# Nanobody substitutions against an Actinomycetota UBA domain-containing protein

Target sequence: MGETTEIIEPNGGEHSKVESWRLHVLMEAGYPLSLAERLAGSEADLHRAVELVGQGCAPETAVEILL

Starting nanobody, numbered sequentially along the chain: QVQLQESGGGLVQPGSSLRLSCAASGFTFSNHNMHWVRQAPGKGPEWVSIITWDGNDVNYATSVKGRFSISRDNPSKTLYLQMNSLRPEDSAVYYCARYDLRLDYEPNDVYLIMYRGQGTQVTVSS

Folding the sequences together gives this model.
Amino acid sequence: MGETTEIIEPNGGEHSKVESWRLHVLMEAGYPLSLAERLAGSEADLHRAVELVGQGCAPETAVEILL
Amino acid sequence: QVQLQESGGGLVQPGSSLRLSCAASGFTFSNHNMHWVRQAPGKGPEWVSIITWDGNDVNYATSVKGRFSISRDNPSKTLYLQMNSLRPEDSAVYYCARYDLRLDYEPNDVYLIMYRGQGTQVTVSS
Repeated sequence: MGETTEIIEPNGGEHSKVESWRLHVLMEAGYPLSLAERLAGSEADLHRAVELVGQGCAPETAVEILL
Repeated sequence: QVQLQESGGGLVQPGSSLRLSCAASGFTFSNHNMHWVRQAPGKGPEWVSIITWDGNDVNYATSVKGRFSISRDNPSKTLYLQMNSLRPEDSAVYYCARYDLRLDYEPNDVYLIMYRGQGTQVTVSS
């Protein structure tokens, strides 16, 4: 009844939304907000960041690996 | 099946407050971060706010920070958005949303899949 599904493009929307997109991905992967903000504002690879925590790496350790 | 139903919108004057609600079902609500997204006529979706699954972290778009407050009640599977000091530019359909993450490996890509309801209309007339 109240269901709608959309896929959000990785770099879609307005130009200024790239860091916001990265932040949302990282928080959905399980990074706490402060760590997700650090990674989102960096050059860290999102796919790798998501992969690390999905494999069981603690978010703090993943940040040490990626930054 | 993920179901989200927004309510609480309306037509109000600038400076007014509204509280939006979102009833969730079909998934374990307390395992998921939740979001508010809005869409004004002729514009793309605009992210508004996030609250983590446990309620410990919140964040807001700069355009609403200080005026809007997101909250959740996990026992009742309900998400809220308190909107204060409403402005005409806040007029939009407001959606509550759950995102799911997908990784692909050829090529390496990351996708978010958004589940949302039908939305609730907020109109702030000047």

All structures and outcomes here reflect a computational model's view of the interface, not laboratory measurements.

## CDR3 and CDR1 at the target helix carrying E28

The first variant, Y111->K/L112->G in the binder's CDR3, was predicted to be deleterious relative to the starting design. L112 had lain against target W21, V25 and E28 and shared a backbone hydrogen bond with target I8, while Y111 only grazed target W21. The variant had no reliable pose. Glycine may have removed useful packing or loosened the backbone, but the two substitutions could not be separated.

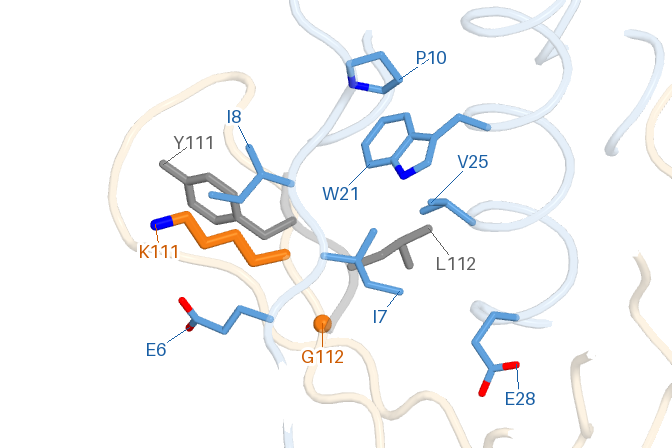
Y111->K/L112->G, with old side chains in gray, new ones in orange, and target residues including I8, W21, V25 and E28 in blue. The close-ups each come from a single predicted structure, whose polar contacts are dashed; the text counts only contacts that most of the models share.

H35->Q/L103->H was expected to reduce affinity greatly. Binder H35 had hydrogen-bonded to target E28, and L103 had rested on target H47, V50 and E51. With both patches altered, the model could not place the binder confidently, and either change may have been responsible.

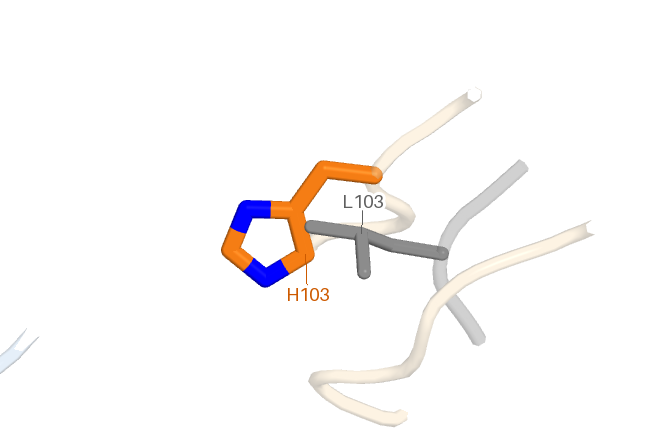
L103->H, with the old binder laid onto the new pose and no target residue near enough to draw.

On its own, N33->E in CDR1 was predicted to be strongly deleterious. The asparagine had hydrogen-bonded to target E28 and the backbone of target M27. No dependable pose emerged, but glutamate lacks the amide's donor group and would plausibly be repelled by E28.

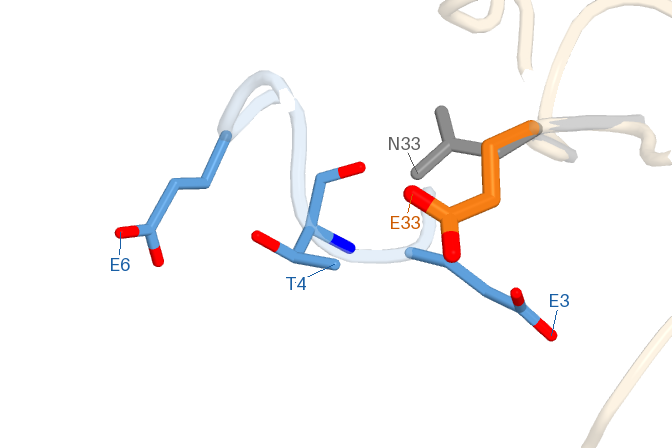
N33->E near target E3, T4 and E6, with the old binder superimposed on the new pose.

## CDR3 at target H47, V50 and E51

Reduced affinity was expected for L103->G/N108->Y. Both original binder residues had touched target H47, with the leucine also reaching V50 and E51. The variant removed one side chain and enlarged the other, and its placement was too uncertain to show which mattered.

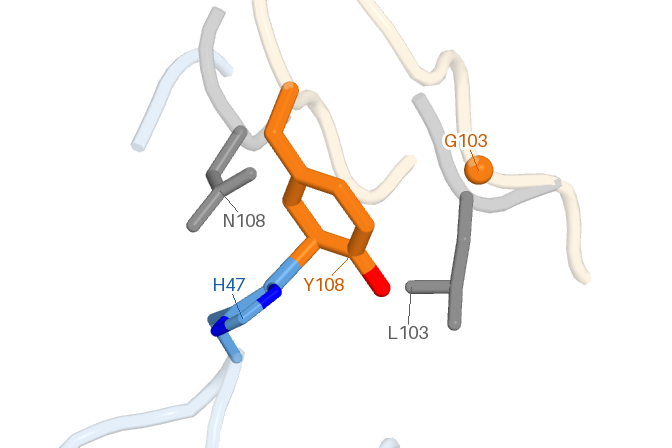
L103->G/N108->Y beside target H47, with the old binder overlaid on the new pose.

The single substitution L103->E was predicted to be deleterious. The model settled on no clear binding mode. A likely reason is that a carboxylate suits neither the hydrophobic V50 nor the acidic E51 of the target, both of which leucine had contacted.

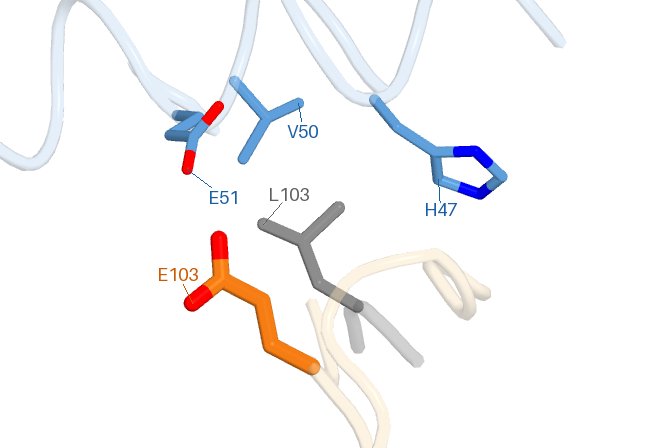
L103->E with target H47, V50 and E51.

L103->A was expected to reduce affinity. Alanine made no consistent contact with the target, and its neighbours lost contacts too: binder L101 left target V25, Y105 left target H47, and the backbone hydrogen bond to H47 passed from binder D104 to N108. Leucine's bulk therefore seemed to help seat the surrounding loop.

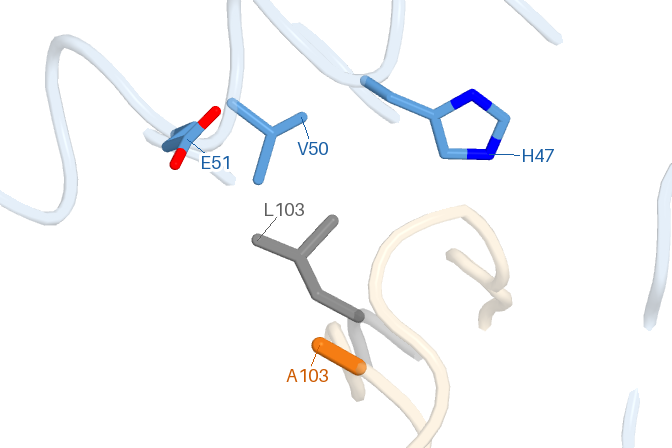
L103->A with target H47, V50 and E51.

For L103->I/Y111->L, the predicted effect was deleterious. Isoleucine kept a hydrophobic group where leucine had met target H47, V50 and E51, yet no trustworthy pose resulted. Its branching near the backbone may have fitted poorly, although the replacement of binder Y111 beside target W21 could also have been the cause.

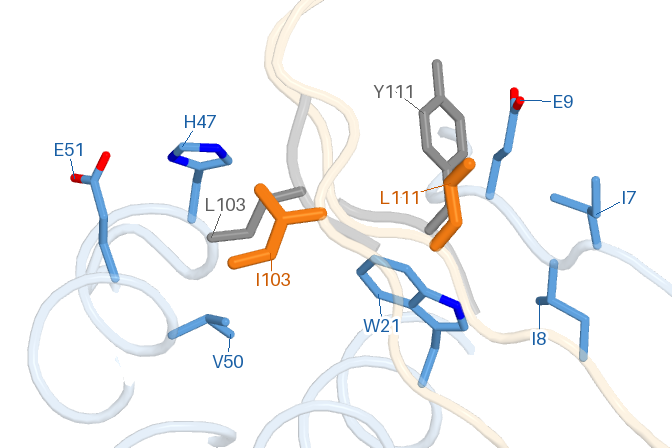
L103->I/Y111->L among target residues including W21, H47, V50 and E51.

## CDR3 and CDR2 across the target's strand and helices

Y99->V/Y111->K was expected to enhance affinity and replaced the starting nanobody as the best design so far. Binder Y99 had touched target I8 and E28, whereas valine kept only E28. K111 lay against target E6, where a positive charge could suit the acidic surface better than tyrosine had.

Elsewhere, binder W47, I50 and N59 gained contacts with target W21, H24 and M27, respectively. Binder V110 left target V25, and L112 lost its contact with target E28 and its backbone bond to I8. The interface appeared to have resettled, and neither substitution could be credited alone.

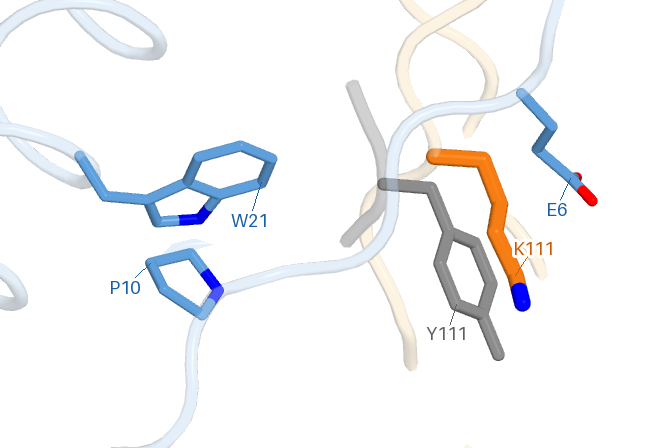
Y111->K with target E6, P10 and W21.

Made on that new background, Y105->T was predicted to be deleterious. The tyrosine had leaned on target H47 and E51 and hydrogen-bonded to E51. Threonine also carries a hydroxyl but was probably too short to reach, as it held no steady contact.

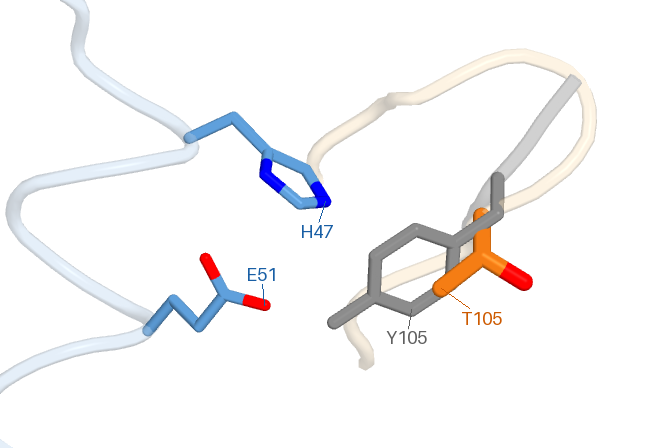
Y105->T with target H47 and E51.

A large reduction in affinity was expected from I50->D/L112->I. Binder I50 had covered target H24 and M27, while L112 touched target W21 and V25 and now shared a backbone hydrogen bond with I7. The variant could not be positioned reliably. Burying a charge against methionine is a plausible cost, though the change at 112 may have contributed.

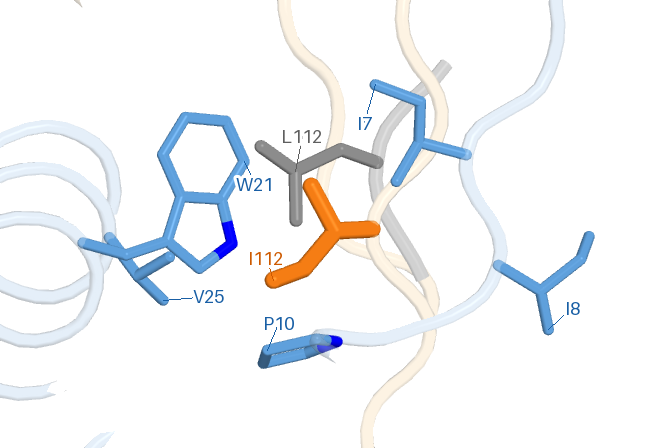
L112->I with target I7, I8, P10, W21 and V25.

D57->E/V58->W in CDR2 was predicted to be beneficial, and both substitutions were carried forward. E57 retained aspartate's packing against target L33 and added a hydrogen bond to its backbone, perhaps thanks to the longer side chain. W58, like the valine before it, only brushed L33. A few contacts elsewhere lapsed, including binder W47 with target W21. The new bond offered an explanation, but E57 was never tested alone.

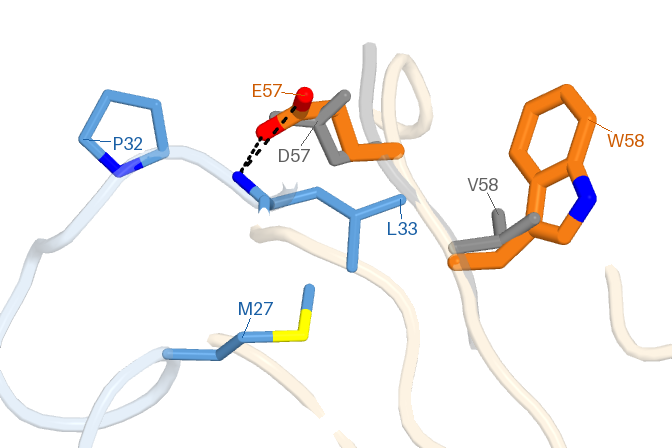
D57->E/V58->W with target M27, P32 and L33.

## The later part of CDR3, and CDR2 near target M27

L112->F was expected to reduce affinity sharply. Leucine had contacted target W21 and V25, whereas phenylalanine contacted I8 and W21. Farther away, binder Y105 lost its packing against target H47 and E51 and its hydrogen bond to E51. This suggested that accommodating the ring displaced another part of CDR3.

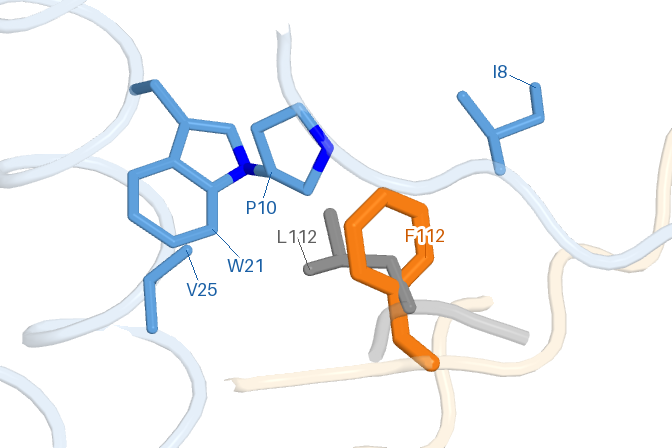
L112->F with target I8, P10, W21 and V25.

The prediction for T52->Y/I113->G was strongly deleterious. Binder T52 had only skimmed target M27, and I113 had been just as lightly engaged with target T5 and E6. Those contacts did not explain so large an effect, and the variant gave no credible pose to inspect.

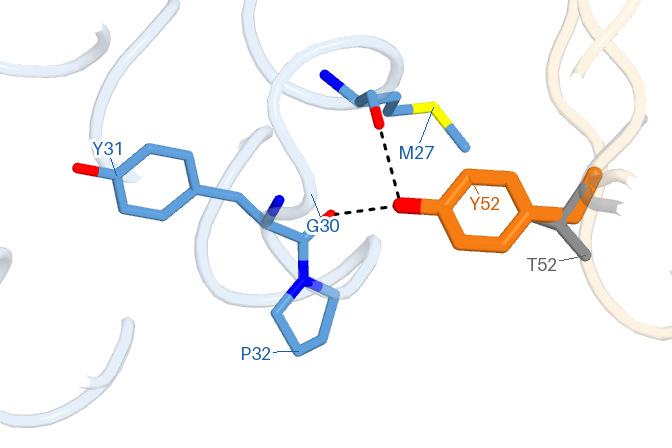
T52->Y with target M27, G30, Y31 and P32.

D104->T/Y115->I was expected to reduce affinity substantially. T104 preserved the backbone hydrogen bond to target H47, and binder position 115 stayed in marginal contact with the target's N-terminal strand. Binder D109 gained a backbone bond to H47, while N33 lost its bond to the target M27 backbone. These modest shifts left the size of the effect unexplained.

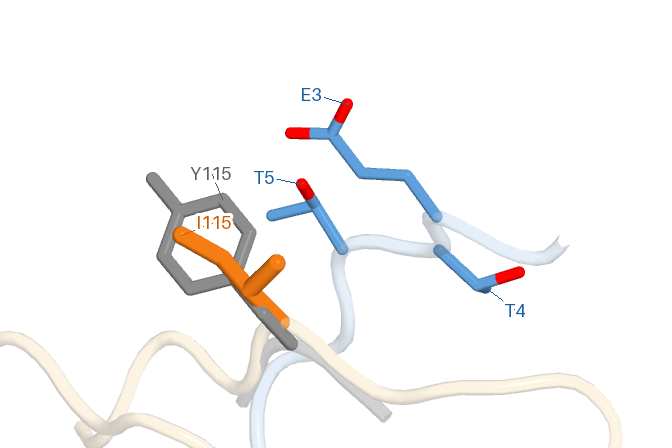
Y115->I with target E3, T4 and T5.

N108->L was predicted to be neutral and was not kept. Leucine sat against target H47 as asparagine had, suggesting that this contact did not need a polar side chain. Binder N33 again lost its bond to target M27, here with no evident net cost.

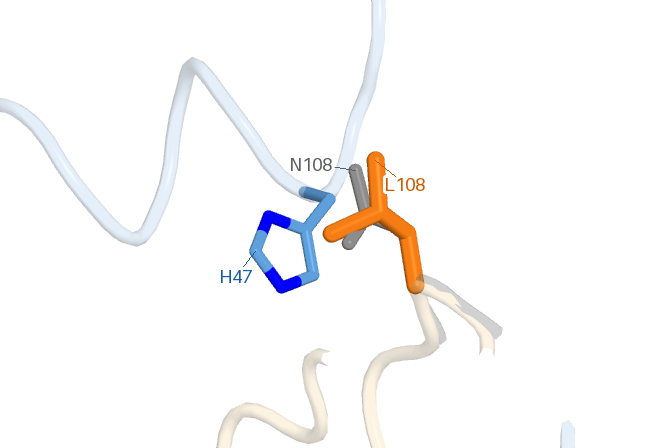
N108->L beside target H47.

Enhanced affinity was expected for L112->A, which joined the best design so far. Alanine gave up target V25, stayed against W21 and formed a backbone hydrogen bond with target I7. Binder H35 gained a hydrogen bond to target H24, and framework residues E46 and W47 reached target K17 and S20, respectively. The small side chain may have let the surfaces settle closer, consistent with the opposite result for phenylalanine. Glycine is smaller still, but it lacks a methyl group to pack and was tried only in a pair on the starting design.

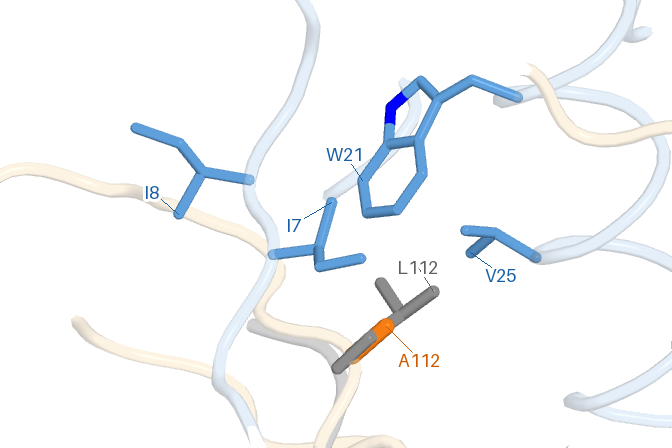
L112->A with target I7, I8, W21 and V25.

## The residues around target E28

V99->N was predicted to be highly deleterious. Valine had packed against target E28, which asparagine scarcely reached. Binder H35 also lost its hold on target H24, and W47 lost target S20. A polar amide apparently could not replace the nonpolar packing offered here by valine or, earlier, by the tyrosine ring.

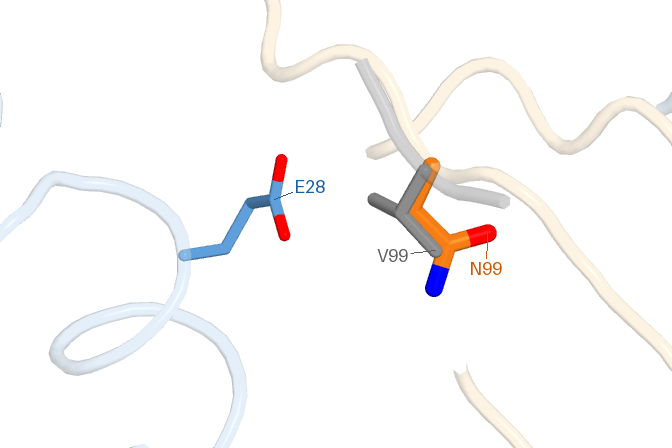
V99->N beside target E28.

N33->K/I113->H was expected to reduce affinity. Binder N33 had hydrogen-bonded to target E28, whereas lysine bonded to that residue's backbone and lay against M27 and E28. H113 kept isoleucine's contact with target E6 and added a hydrogen bond. The extra contacts did not account for the outcome, and lysine formed no salt bridge despite the nearby acid.

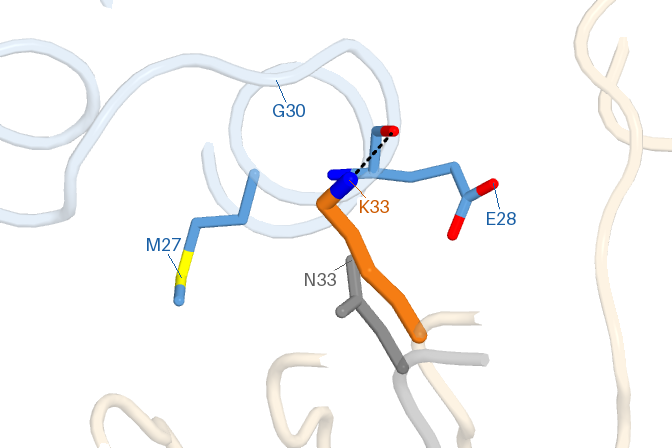
N33->K with target M27, E28 and G30.

## The whole interface

The best design overall carried D57->E/V58->W/Y99->V/Y111->K/L112->A. Together these substitutions were expected to enhance affinity greatly over the starting nanobody, although the interface was modelled with only moderate confidence.

Final sequence: QVQLQESGGGLVQPGSSLRLSCAASGFTFSNHNMHWVRQAPGKGPEWVSIITWDGNEWNYATSVKGRFSISRDNPSKTLYLQMNSLRPEDSAVYYCARVDLRLDYEPNDVKAIMYRGQGTQVTVSS

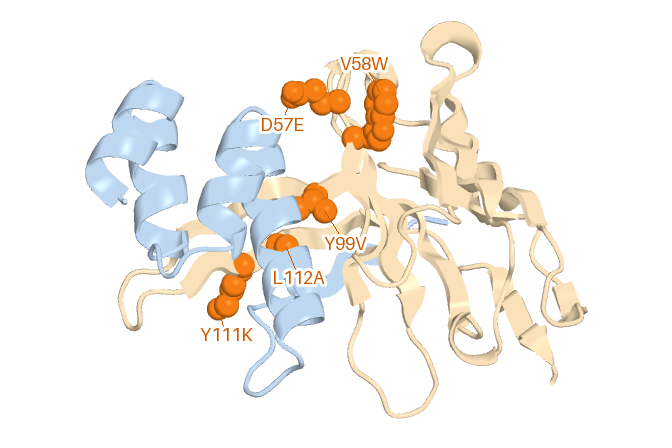
The final complex, with the target in pale blue, the binder in pale orange and the side chains that differ from the start as orange spheres.

Along the target helix from W21 to E28, the predictions favored hydrogen-bonding side chains at binder N33 and H35, surrounded by nonpolar packing from W47, I50, V99 and L101. Alanine was preferred to leucine at binder position 112. At target H47, V50 and E51, they favored the hydrophobic bulk of binder L103 and the long, hydrogen-bonding ring of Y105, while position 108 accepted either asparagine or leucine.

At the edges, the favored design paired the backbone of binder A112, M114 and R116 with the target's N-terminal strand. It also set K111 against target E6 and E57 against target L33, though each of those arrived with a second substitution.

The predictions argued against shortening binder residues 103 or 105, placing an acid at 33 or 103, putting a polar amide at 99, or adding an aromatic ring at 112. An acid at 50 and glycine at 112 or 113 also looked unfavorable, on the weaker evidence of paired substitutions.